Side-chain edits in a minibinder against an Ecp2 effector domain protein

The target was the Ecp2 effector protein domain-containing protein of Puccinia graminis f. sp. tritici.

Target sequence: MSVYKFLMISVGLLSYSPLSAAKSCYHALVDVNQCTDAASKIPYSGDDKSMMFTSDKPENVQSGRCSVTVVRETLTDTSAVAPKADIDAAIQTILGCAQHSGMTEVSTKGSSILVTIHAA

Starting binder, a 73-residue minibinder: QKQYGPNILELDLPKEEVKKLKTLAELRDLFLKRAKELGIPISASKSRSAISIEPAEDDPNSYSVRFILEEEQ

In silico complex, binder last:
Amino acid sequence: MSVYKFLMISVGLLSYSPLSAAKSCYHALVDVNQCTDAASKIPYSGDDKSMMFTSDKPENVQSGRCSVTVVRETLTDTSAVAPKADIDAAIQTILGCAQHSGMTEVSTKGSSILVTIHAA
Amino acid sequence: QKQYGPNILELDLPKEEVKKLKTLAELRDLFLKRAKELGIPISASKSRSAISIEPAEDDPNSYSVRFILEEEQ
Repeated sequence: MSVYKFLMISVGLLSYSPLSAAKSCYHALVDVNQCTDAASKIPYSGDDKSMMFTSDKPENVQSGRCSVTVVRETLTDTSAVAPKADIDAAIQTILGCAQHSGMTEVSTKGSSILVTIHAA
Repeated sequence: QKQYGPNILELDLPKEEVKKLKTLAELRDLFLKRAKELGIPISASKSRSAISIEPAEDDPNSYSVRFILEEEQ
């Protein structure tokens, strides 16, 4: 009986680790300046103070050999939206990978938004 | 046949099948099933990003879907 209680507690504590941030780095090398320029092409809705990513389809933008994709994990979830600042932070996180390419998730009120930097 | 980055593949998928899907995981599964039907060898991939979903140029009943197949670390 007591063994089950300890196992449940241990699993719960491990589930809250902040080190489980959703970043995956890729092997393909991309240029940071090209990726930053590509990111400037991501379409946002709203005015200058409150730009939001709201697209209901994959958005793929490119500069040179760097491509950036922003897409909802659940394509039909209209509550999966995020401010531009959160998308920009995700891009900076991926640029921290050794080859500057990879993927990370952005949390929303709905399902996650996936941000990917990859070779074009 | 188009040249893309090292782990990007484009396939035509039937519109009626794509429209039934809710998630990238389901879209990835349909994509991999179609690749297998065409005899295209694909290494296992954990990427869930579709790059684009566009109407196919040559087939009004298909979407042209590009997908990242890169292995996550």

All structures and all changes in binding described here were predicted by computation, and none was confirmed by measurement.

Design 1. The binder edits Gly5→Arg/Ile53→Arg greatly reduced predicted binding. Gly5, in the first strand, had only grazed the target's Ala120, while Ile53, in the second, had rested against the target's Pro58. The variant could not be placed reliably. A charged arginine is a poor partner for a nonpolar proline ring, but either edit could have been responsible. The starting binder remained the running best.

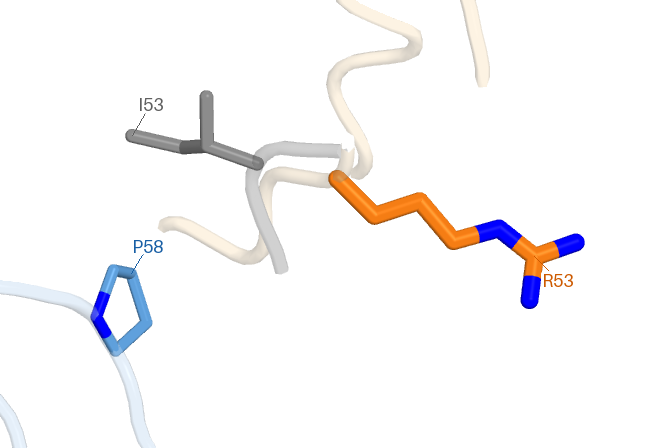
Ile53→Arg beside target Pro58, with the variant laid onto the earlier pose; in the close-ups the old side chain is gray, the new one orange and target residues blue. Only one of the repeated predictions is pictured each time, with dashes for its possible hydrogen bonds; the description keeps to bonds found in a majority of the models.

Design 2. With Pro6→Ile/Glu70→Ala, the modelled interface improved. Pro6, in the first strand, had lacked a lasting contact, whereas Ile6 lay against the target's Tyr26, which position 70 in the third strand stopped touching. The binder resettled: its Gln1 met target Cys25, and its Tyr4 met target Ser24 and formed a backbone hydrogen bond with Cys25. Binder Glu72 and Gln73 gave up their packing against those target residues. Isoleucine suits both a strand and an aromatic neighbour, which may have helped, though neither edit was tested alone. Both were carried forward in the new running best.

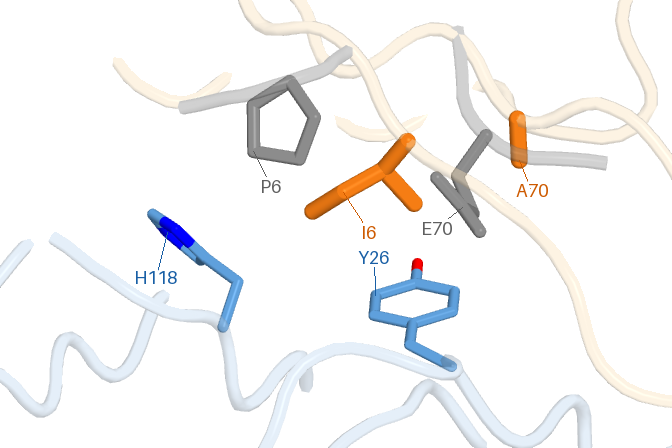
Pro6→Ile/Glu70→Ala with target Tyr26 and His118, the old binder laid onto the new pose.

Design 3. Thr23→Asp/Leu24→Phe was expected to give a much weaker binder. Thr23, in a loop, had touched the target's Thr74. Leu24, in the second helix, had nestled among target Val71, Arg72, Glu73, Leu75 and Leu114, with a backbone hydrogen bond to Glu73. No trustworthy pose emerged. A rigid phenyl ring may not have fitted where leucine did, or the new charge beside it may have interfered. The pair was discarded.

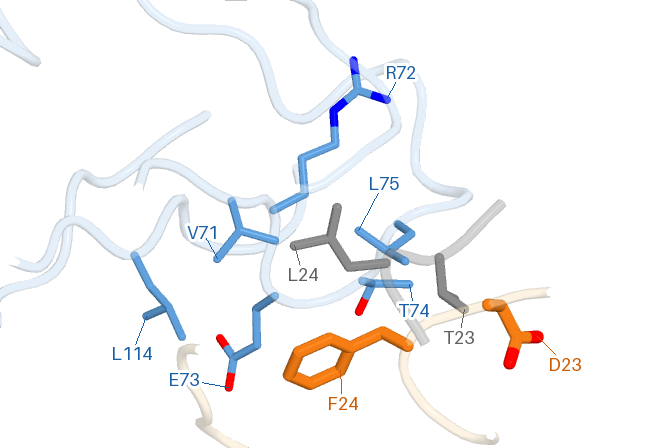
Thr23→Asp/Leu24→Phe with target residues Val71 to Leu75 and Leu114.

Design 4. Lys22→Glu/Leu24→Asp was predicted to be very harmful, and the variant's position on the target was uncertain. Lys22, in the loop before the second helix, had made a backbone hydrogen bond with the target's Leu75. Aspartate at binder position 24 would bring a negative charge to a largely nonpolar patch beside target Glu73, a plausible cause, although the charge reversal at 22 could also have mattered. Neither edit was kept.

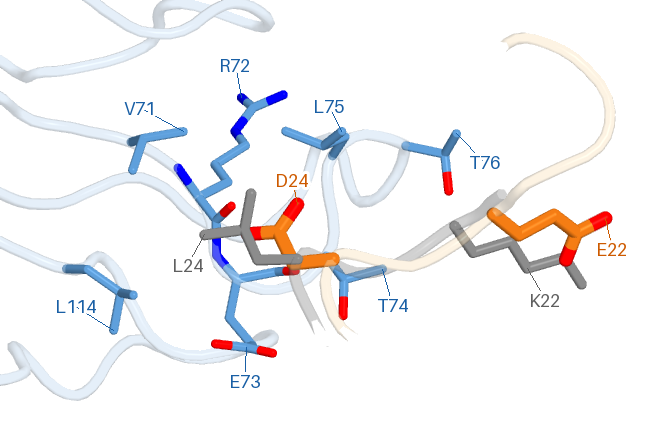
Lys22→Glu/Leu24→Asp with target Val71 to Thr76 and Leu114, the variant laid onto the earlier pose.

Design 5. After Leu21→Ala/Ile51→Met, the modelled interface deteriorated. In the loop, Ala21 brushed the target's Leu75, where leucine had made no persistent contact. In the second strand, Met51 touched target Asn60 and His118 just as isoleucine had. The binder moved, bringing its Ile6 against His118. These contacts did not explain the decline, and the running best stood.

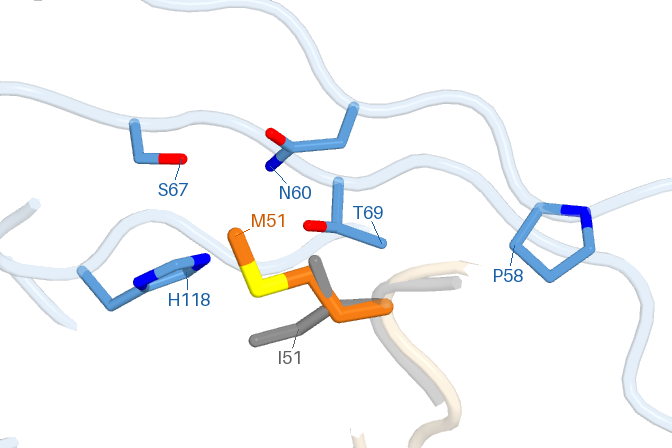
Ile51→Met among target Pro58, Asn60, Ser67, Thr69 and His118.

Design 6. Gln3→Asn/Ile6→Pro reduced predicted binding sharply. The shorter Asn3, in the N-terminal loop, lost glutamine's contact with the target's His27, and Pro6 lost target Tyr26, which binder Ala70 now touched. As the binder shifted, the contacts that Gln1 and Tyr4 had gained in design 2 disappeared. This suggested that Ile6 helped seat the first strand, as proline, lacking a backbone NH, is ill suited to do. The edit at 3 clouded that reading, and both were dropped.

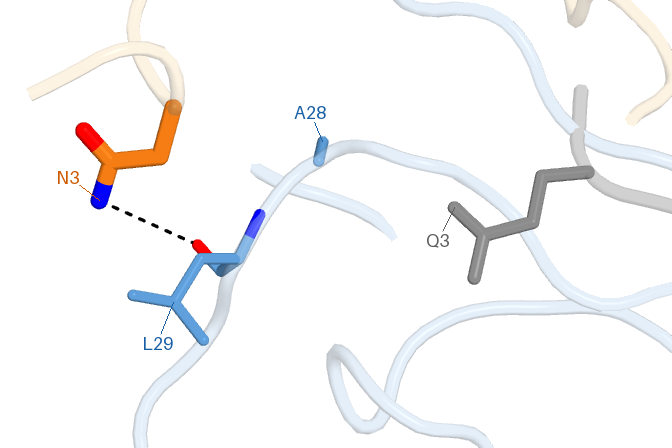
Gln3→Asn near target Ala28 and Leu29, the old binder laid onto the new pose.

Design 7. The binder carrying Tyr4→Glu/Ile53→Thr was expected to be far weaker, and had no dependable placement. Tyr4, in the first strand, had lain against the target's Ser24 and Tyr26 while its backbone hydrogen-bonded to Cys25 and His27. Glutamate lacks that broad ring, and threonine offers target Pro58 less nonpolar surface than Ile53 did. Either loss might have been decisive, and neither edit was retained.

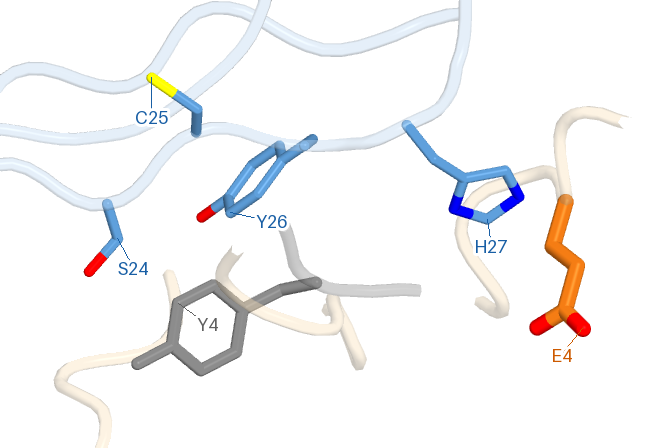
Tyr4→Glu beside target Ser24, Cys25, Tyr26 and His27, the variant laid onto the earlier pose.

Design 8. Ala25→Asn/Arg48→Tyr was predicted to be helpful. Position 25, in the second helix, made no regular contact before or after. Arg48, in the second strand, had formed salt bridges with the target's Glu73 and Glu105 and leaned on Leu114, whereas Tyr48 only skimmed target Met103 and Leu114. In the altered pose, binder Gln1 hydrogen-bonded to the backbone of target Ala22, and binder Ser47 to target Ser24. Binder Leu24 and Ile68 lost their packing against target Arg72 and Thr116, respectively. Exposed salt bridges often contribute little, so the benefit may have come from reseating the binder. Both edits entered the new running best.

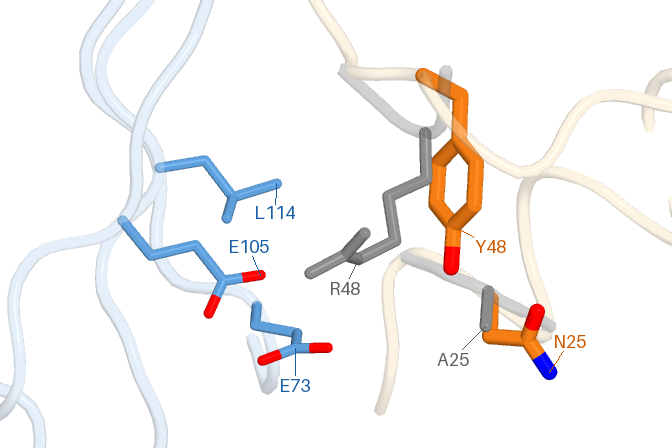
Ala25→Asn/Arg48→Tyr with target Glu73, Glu105 and Leu114.

Design 9. Ile8→Ser/Ala50→Asp greatly reduced predicted binding, leaving the pose unresolved. Ile8, in the first strand, had lightly touched the target's His118 and Ala119. Ala50, in the second, had sat just within reach of target Pro58, Thr69 and Val71. Light contact need not mean spare room: aspartate may have been crowded or poorly hydrated there, and serine may have weakened the first strand. The edits were set aside.

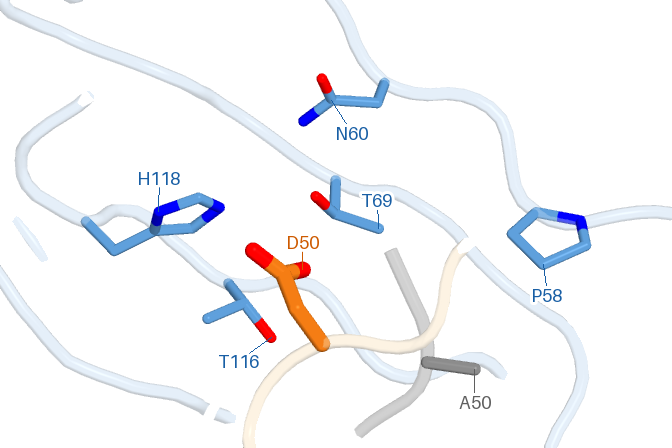
Ala50→Asp near target Pro58, Asn60, Thr69, Thr116 and His118, the variant laid onto the earlier pose.

Design 10. With Gln3→Tyr/Thr23→Gln, the modelled interface deteriorated badly. Gln23 kept the loop's contact with the target's Thr74 and added a hydrogen bond to it. However, Tyr3 did not retain glutamine's contact with target His27, and binder Leu24 came away from target Leu75. The lost packing apparently outweighed the new bond, and the running best was unchanged.

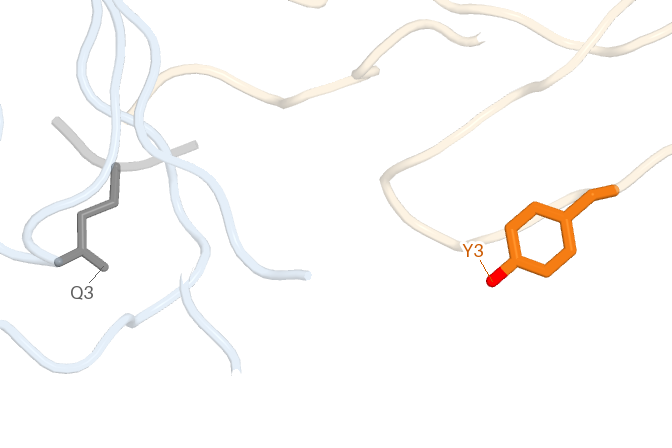
Gln3→Tyr, the old binder laid onto the new pose, with no target residue close enough to be drawn.

Design 11. Ser49→Pro/Ala70→Ser was expected to make a weaker binder. Ser49, in the second strand, had grazed the target's Val71, Leu114 and Thr116; proline pressed against Thr116. Ser70 lost alanine's faint contact with target Tyr26. Binder Tyr4 traded packing on target Ser24 for His27 and Ala28, binder Ile6 reached target Ala119, and Gln1 let go of target Ala22 and Cys25. Proline may have distorted the strand and disturbed its neighbours. The pair was not adopted.

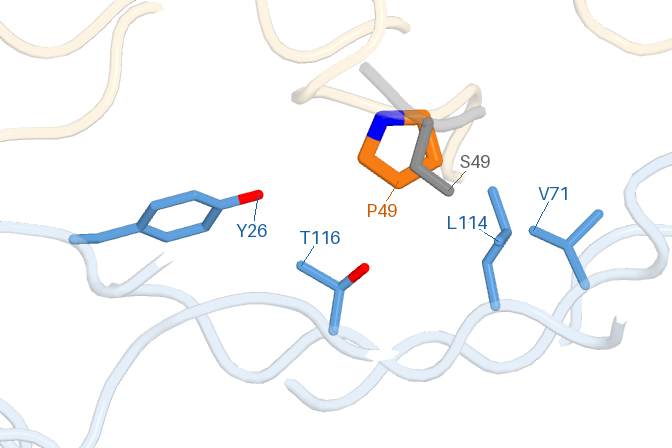
Ser49→Pro with target Tyr26, Val71, Leu114 and Thr116.

Design 12. Predicted binding fell steeply with Gln1→Lys/Tyr4→Thr. At the N-terminus, Lys1 lost glutamine's hold on the target's Ala22 and Cys25. Thr4 still touched target Tyr26 and hydrogen-bonded to the backbones of Cys25 and His27, but no longer covered Ser24, which also lost its bond to binder Ser47. New contacts from binder Ile68 and Ala70 did not compensate. Hydrogen bonds at position 4 thus seemed insufficient without the tyrosine ring, the terminal glutamine, or both. Neither edit was kept.

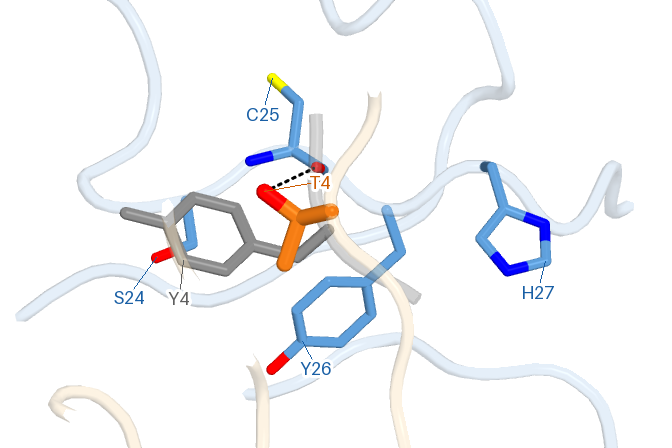
Tyr4→Thr beside target Ser24, Cys25, Tyr26 and His27.

Design 13. Leu21→Tyr/Lys22→Asn was predicted to be strongly harmful, with no credible arrangement of the complex. Leu21 had only skirted the target's Thr76, and Lys22 had bonded to target Leu75 through its backbone. Asparagine could in principle make the same bond, so the contacts left the result unexplained, though a change in loop shape was possible. The running best stayed.

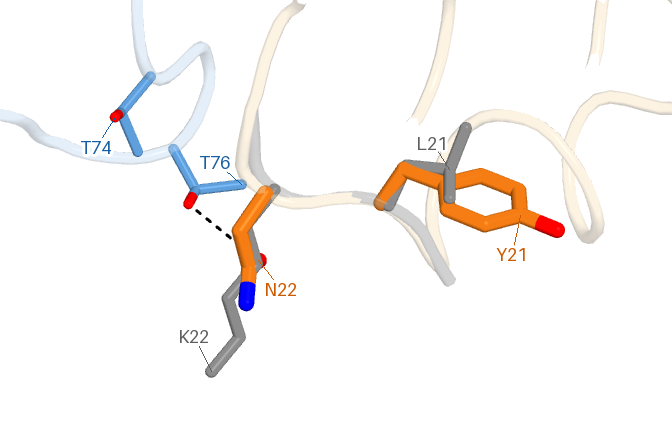
Leu21→Tyr/Lys22→Asn near target Thr74 and Thr76.

Design 14. Ile8→Val/Ser47→Arg made the modelled interface much poorer. Val8 retained only a faint contact with the target's His118. Arg47, in the second strand, preserved serine's hydrogen bond to target Ser24 and also reached Met103, while binder Ile68 regained target Thr116. Yet binder Gln1 lost its bond to target Ala22, and binder Ile51 left His118. The bulky arginine or the shorter valine may have unsettled the fit, and both were discarded.

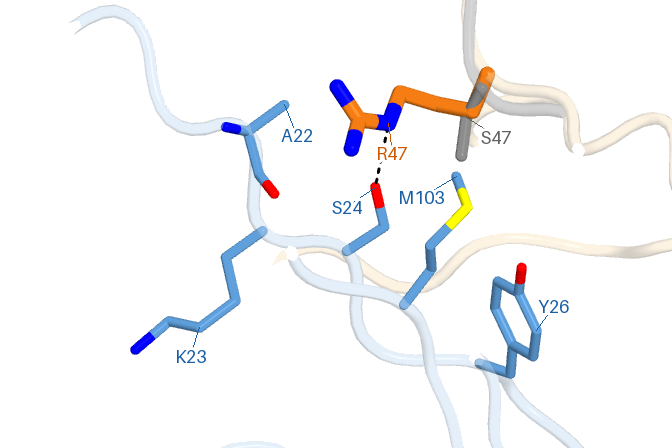
Ser47→Arg among target Ala22, Lys23, Ser24, Tyr26 and Met103.

Design 15. Lys22→Asn/Ala50→Asn was expected to yield a far weaker binder, which could not be positioned with any assurance. Neither the loop's backbone bond to the target's Leu75 nor Ala50's light contacts could therefore be assessed. Position 50 now carried a neutral residue, hinting that size could matter there as well as charge, but Asn22 had also featured in design 13 and was equally suspect. Neither edit went forward.

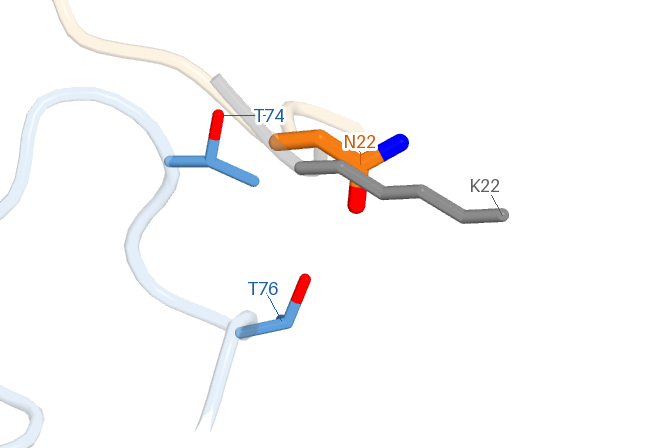
Lys22→Asn near target Thr74 and Thr76.

Design 16. Ile6→Leu/Tyr48→Met reduced predicted binding by a wide margin. Leu6 lay against the target's Ala28 and Ala119 instead of Tyr26, and Met48 lost tyrosine's slight contacts. The binder shifted, gaining contacts through Leu24, Ile51 and Ala70, but its Gln1 left target Ala22 and Cys25 and its Tyr4 left Ser24. Leucine and isoleucine are the same size, so any effect at position 6 probably reflected where the side chain branches. The running best was retained.

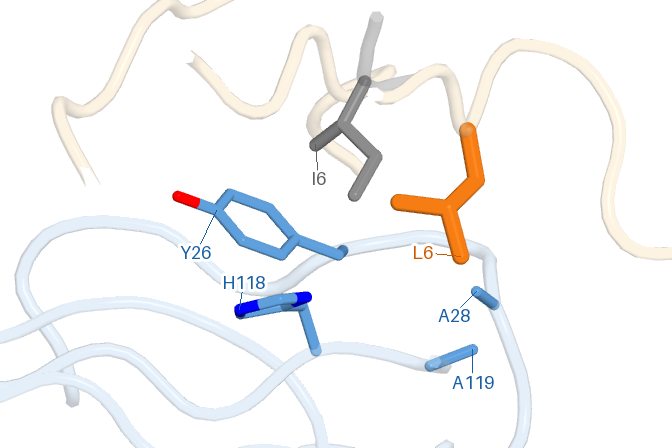
Ile6→Leu with target Tyr26, Ala28, His118 and Ala119.

Design 17. Under Lys22→Val/Ser52→Leu, the modelled interface deteriorated severely, and no reliable pose was found. Ser52, in the second strand, had been in marginal contact with the target's Pro58. Leucine might have crowded that spot, or branched valine might have strained the loop that bonded to target Leu75. The contacts could not distinguish these possibilities, and both edits were dropped.

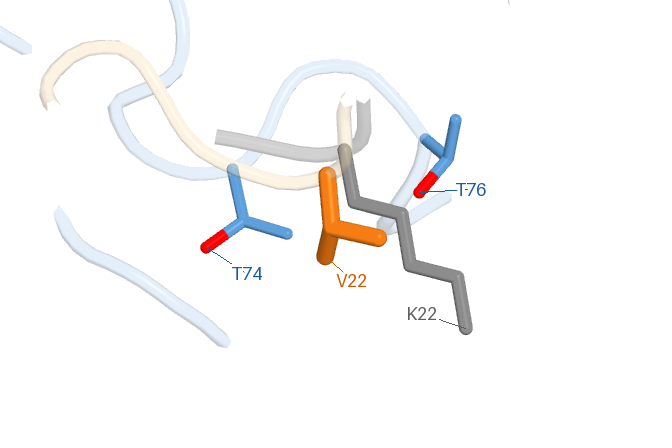
Lys22→Val near target Thr74 and Thr76.

Design 18. Tyr4→His/Ile6→Val was predicted to be highly harmful. Neither new residue held on to the target, so position 4 lost its packing and its backbone bonds to target Cys25 and His27, and position 6 lost Tyr26. Binder Gln1 also lost its bond to target Ala22, although binder Leu24 and Ala70 picked up target Arg72 and Tyr26. Even these related, smaller side chains seemed unable together to hold the first strand in place. They were not kept.

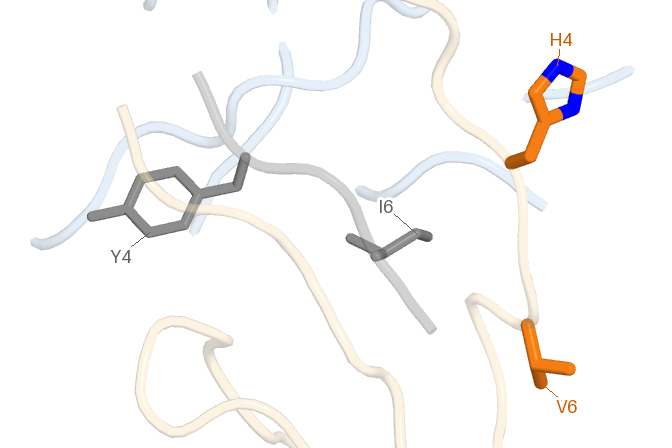
Tyr4→His/Ile6→Val, the old binder laid onto the new pose, with no target residue close enough to be drawn.

Design 19. Lys22→Tyr/Ala50→Leu was expected to give a much weaker binder. Tyr22 kept the backbone bond to the target's Leu75 and added contact with Thr76, while Leu50 pressed on target Pro58. The binder moved, forming new contacts through Ile6, Leu24 and Ser49, but Gln1 lost target Ala22 and Cys25, and Tyr4 lost Ser24. The extra bulk may have displaced the N-terminal segment. The running best did not change.

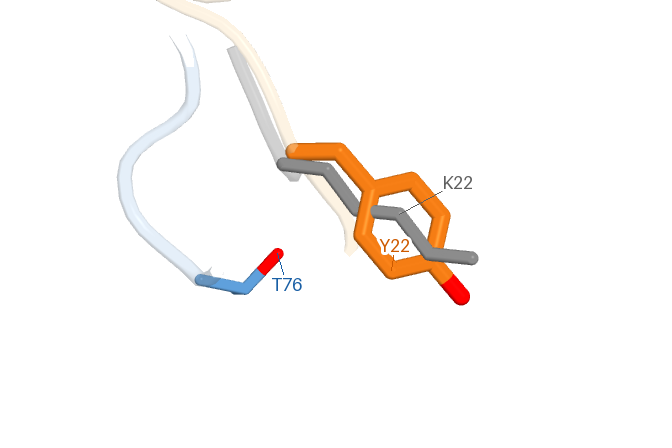
Lys22→Tyr beside target Thr76.

The overall best was design 8, carrying Pro6→Ile/Ala25→Asn/Arg48→Tyr/Glu70→Ala. Its interface was modelled with confidence, and it was predicted to bind far better than the starting binder.

Final sequence: QKQYGINILELDLPKEEVKKLKTLNELRDLFLKRAKELGIPISASKSYSAISIEPAEDDPNSYSVRFILAEEQ

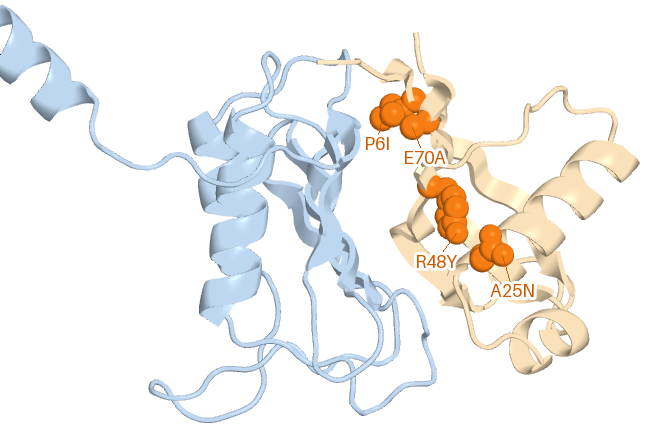
The whole final complex, with the target pale blue, the binder pale orange and side chains that differ from the start as orange spheres.

Because edits always came in pairs, the preferences at single positions remained inferences. The predictions favored a binder whose N-terminal segment lay along target residues Ala22 to His27. This called for glutamines at binder positions 1 and 3, a large aromatic tyrosine at 4 with its backbone bonded to target Cys25 and His27, and isoleucine at 6 against target Tyr26. A small polar Ser47 added a hydrogen bond to target Ser24, and binder Gln73 also touched His27.

Elsewhere, the predictions favored binder Leu24 against target Val71, Glu73, Leu75 and Leu114, with Thr23 beside target Thr74 and Lys22 bonding through its backbone to Leu75. They also favored nonpolar, branched side chains on the binder's sheet: Ile51 against target Asn60 and His118, Ile53 against Pro58, and Ile68 against His118. Salt bridges from position 48 appeared dispensable.

The changes to avoid, on these predictions, were proline at binder positions 6 or 49, larger residues at 47, 50 or 52, smaller ones at 4 or 8, charge or a bulky ring at 24, polar residues at 53, and replacement of Lys22. Above all, the predictions favored keeping the N-terminal segment seated over adding contacts elsewhere at its expense.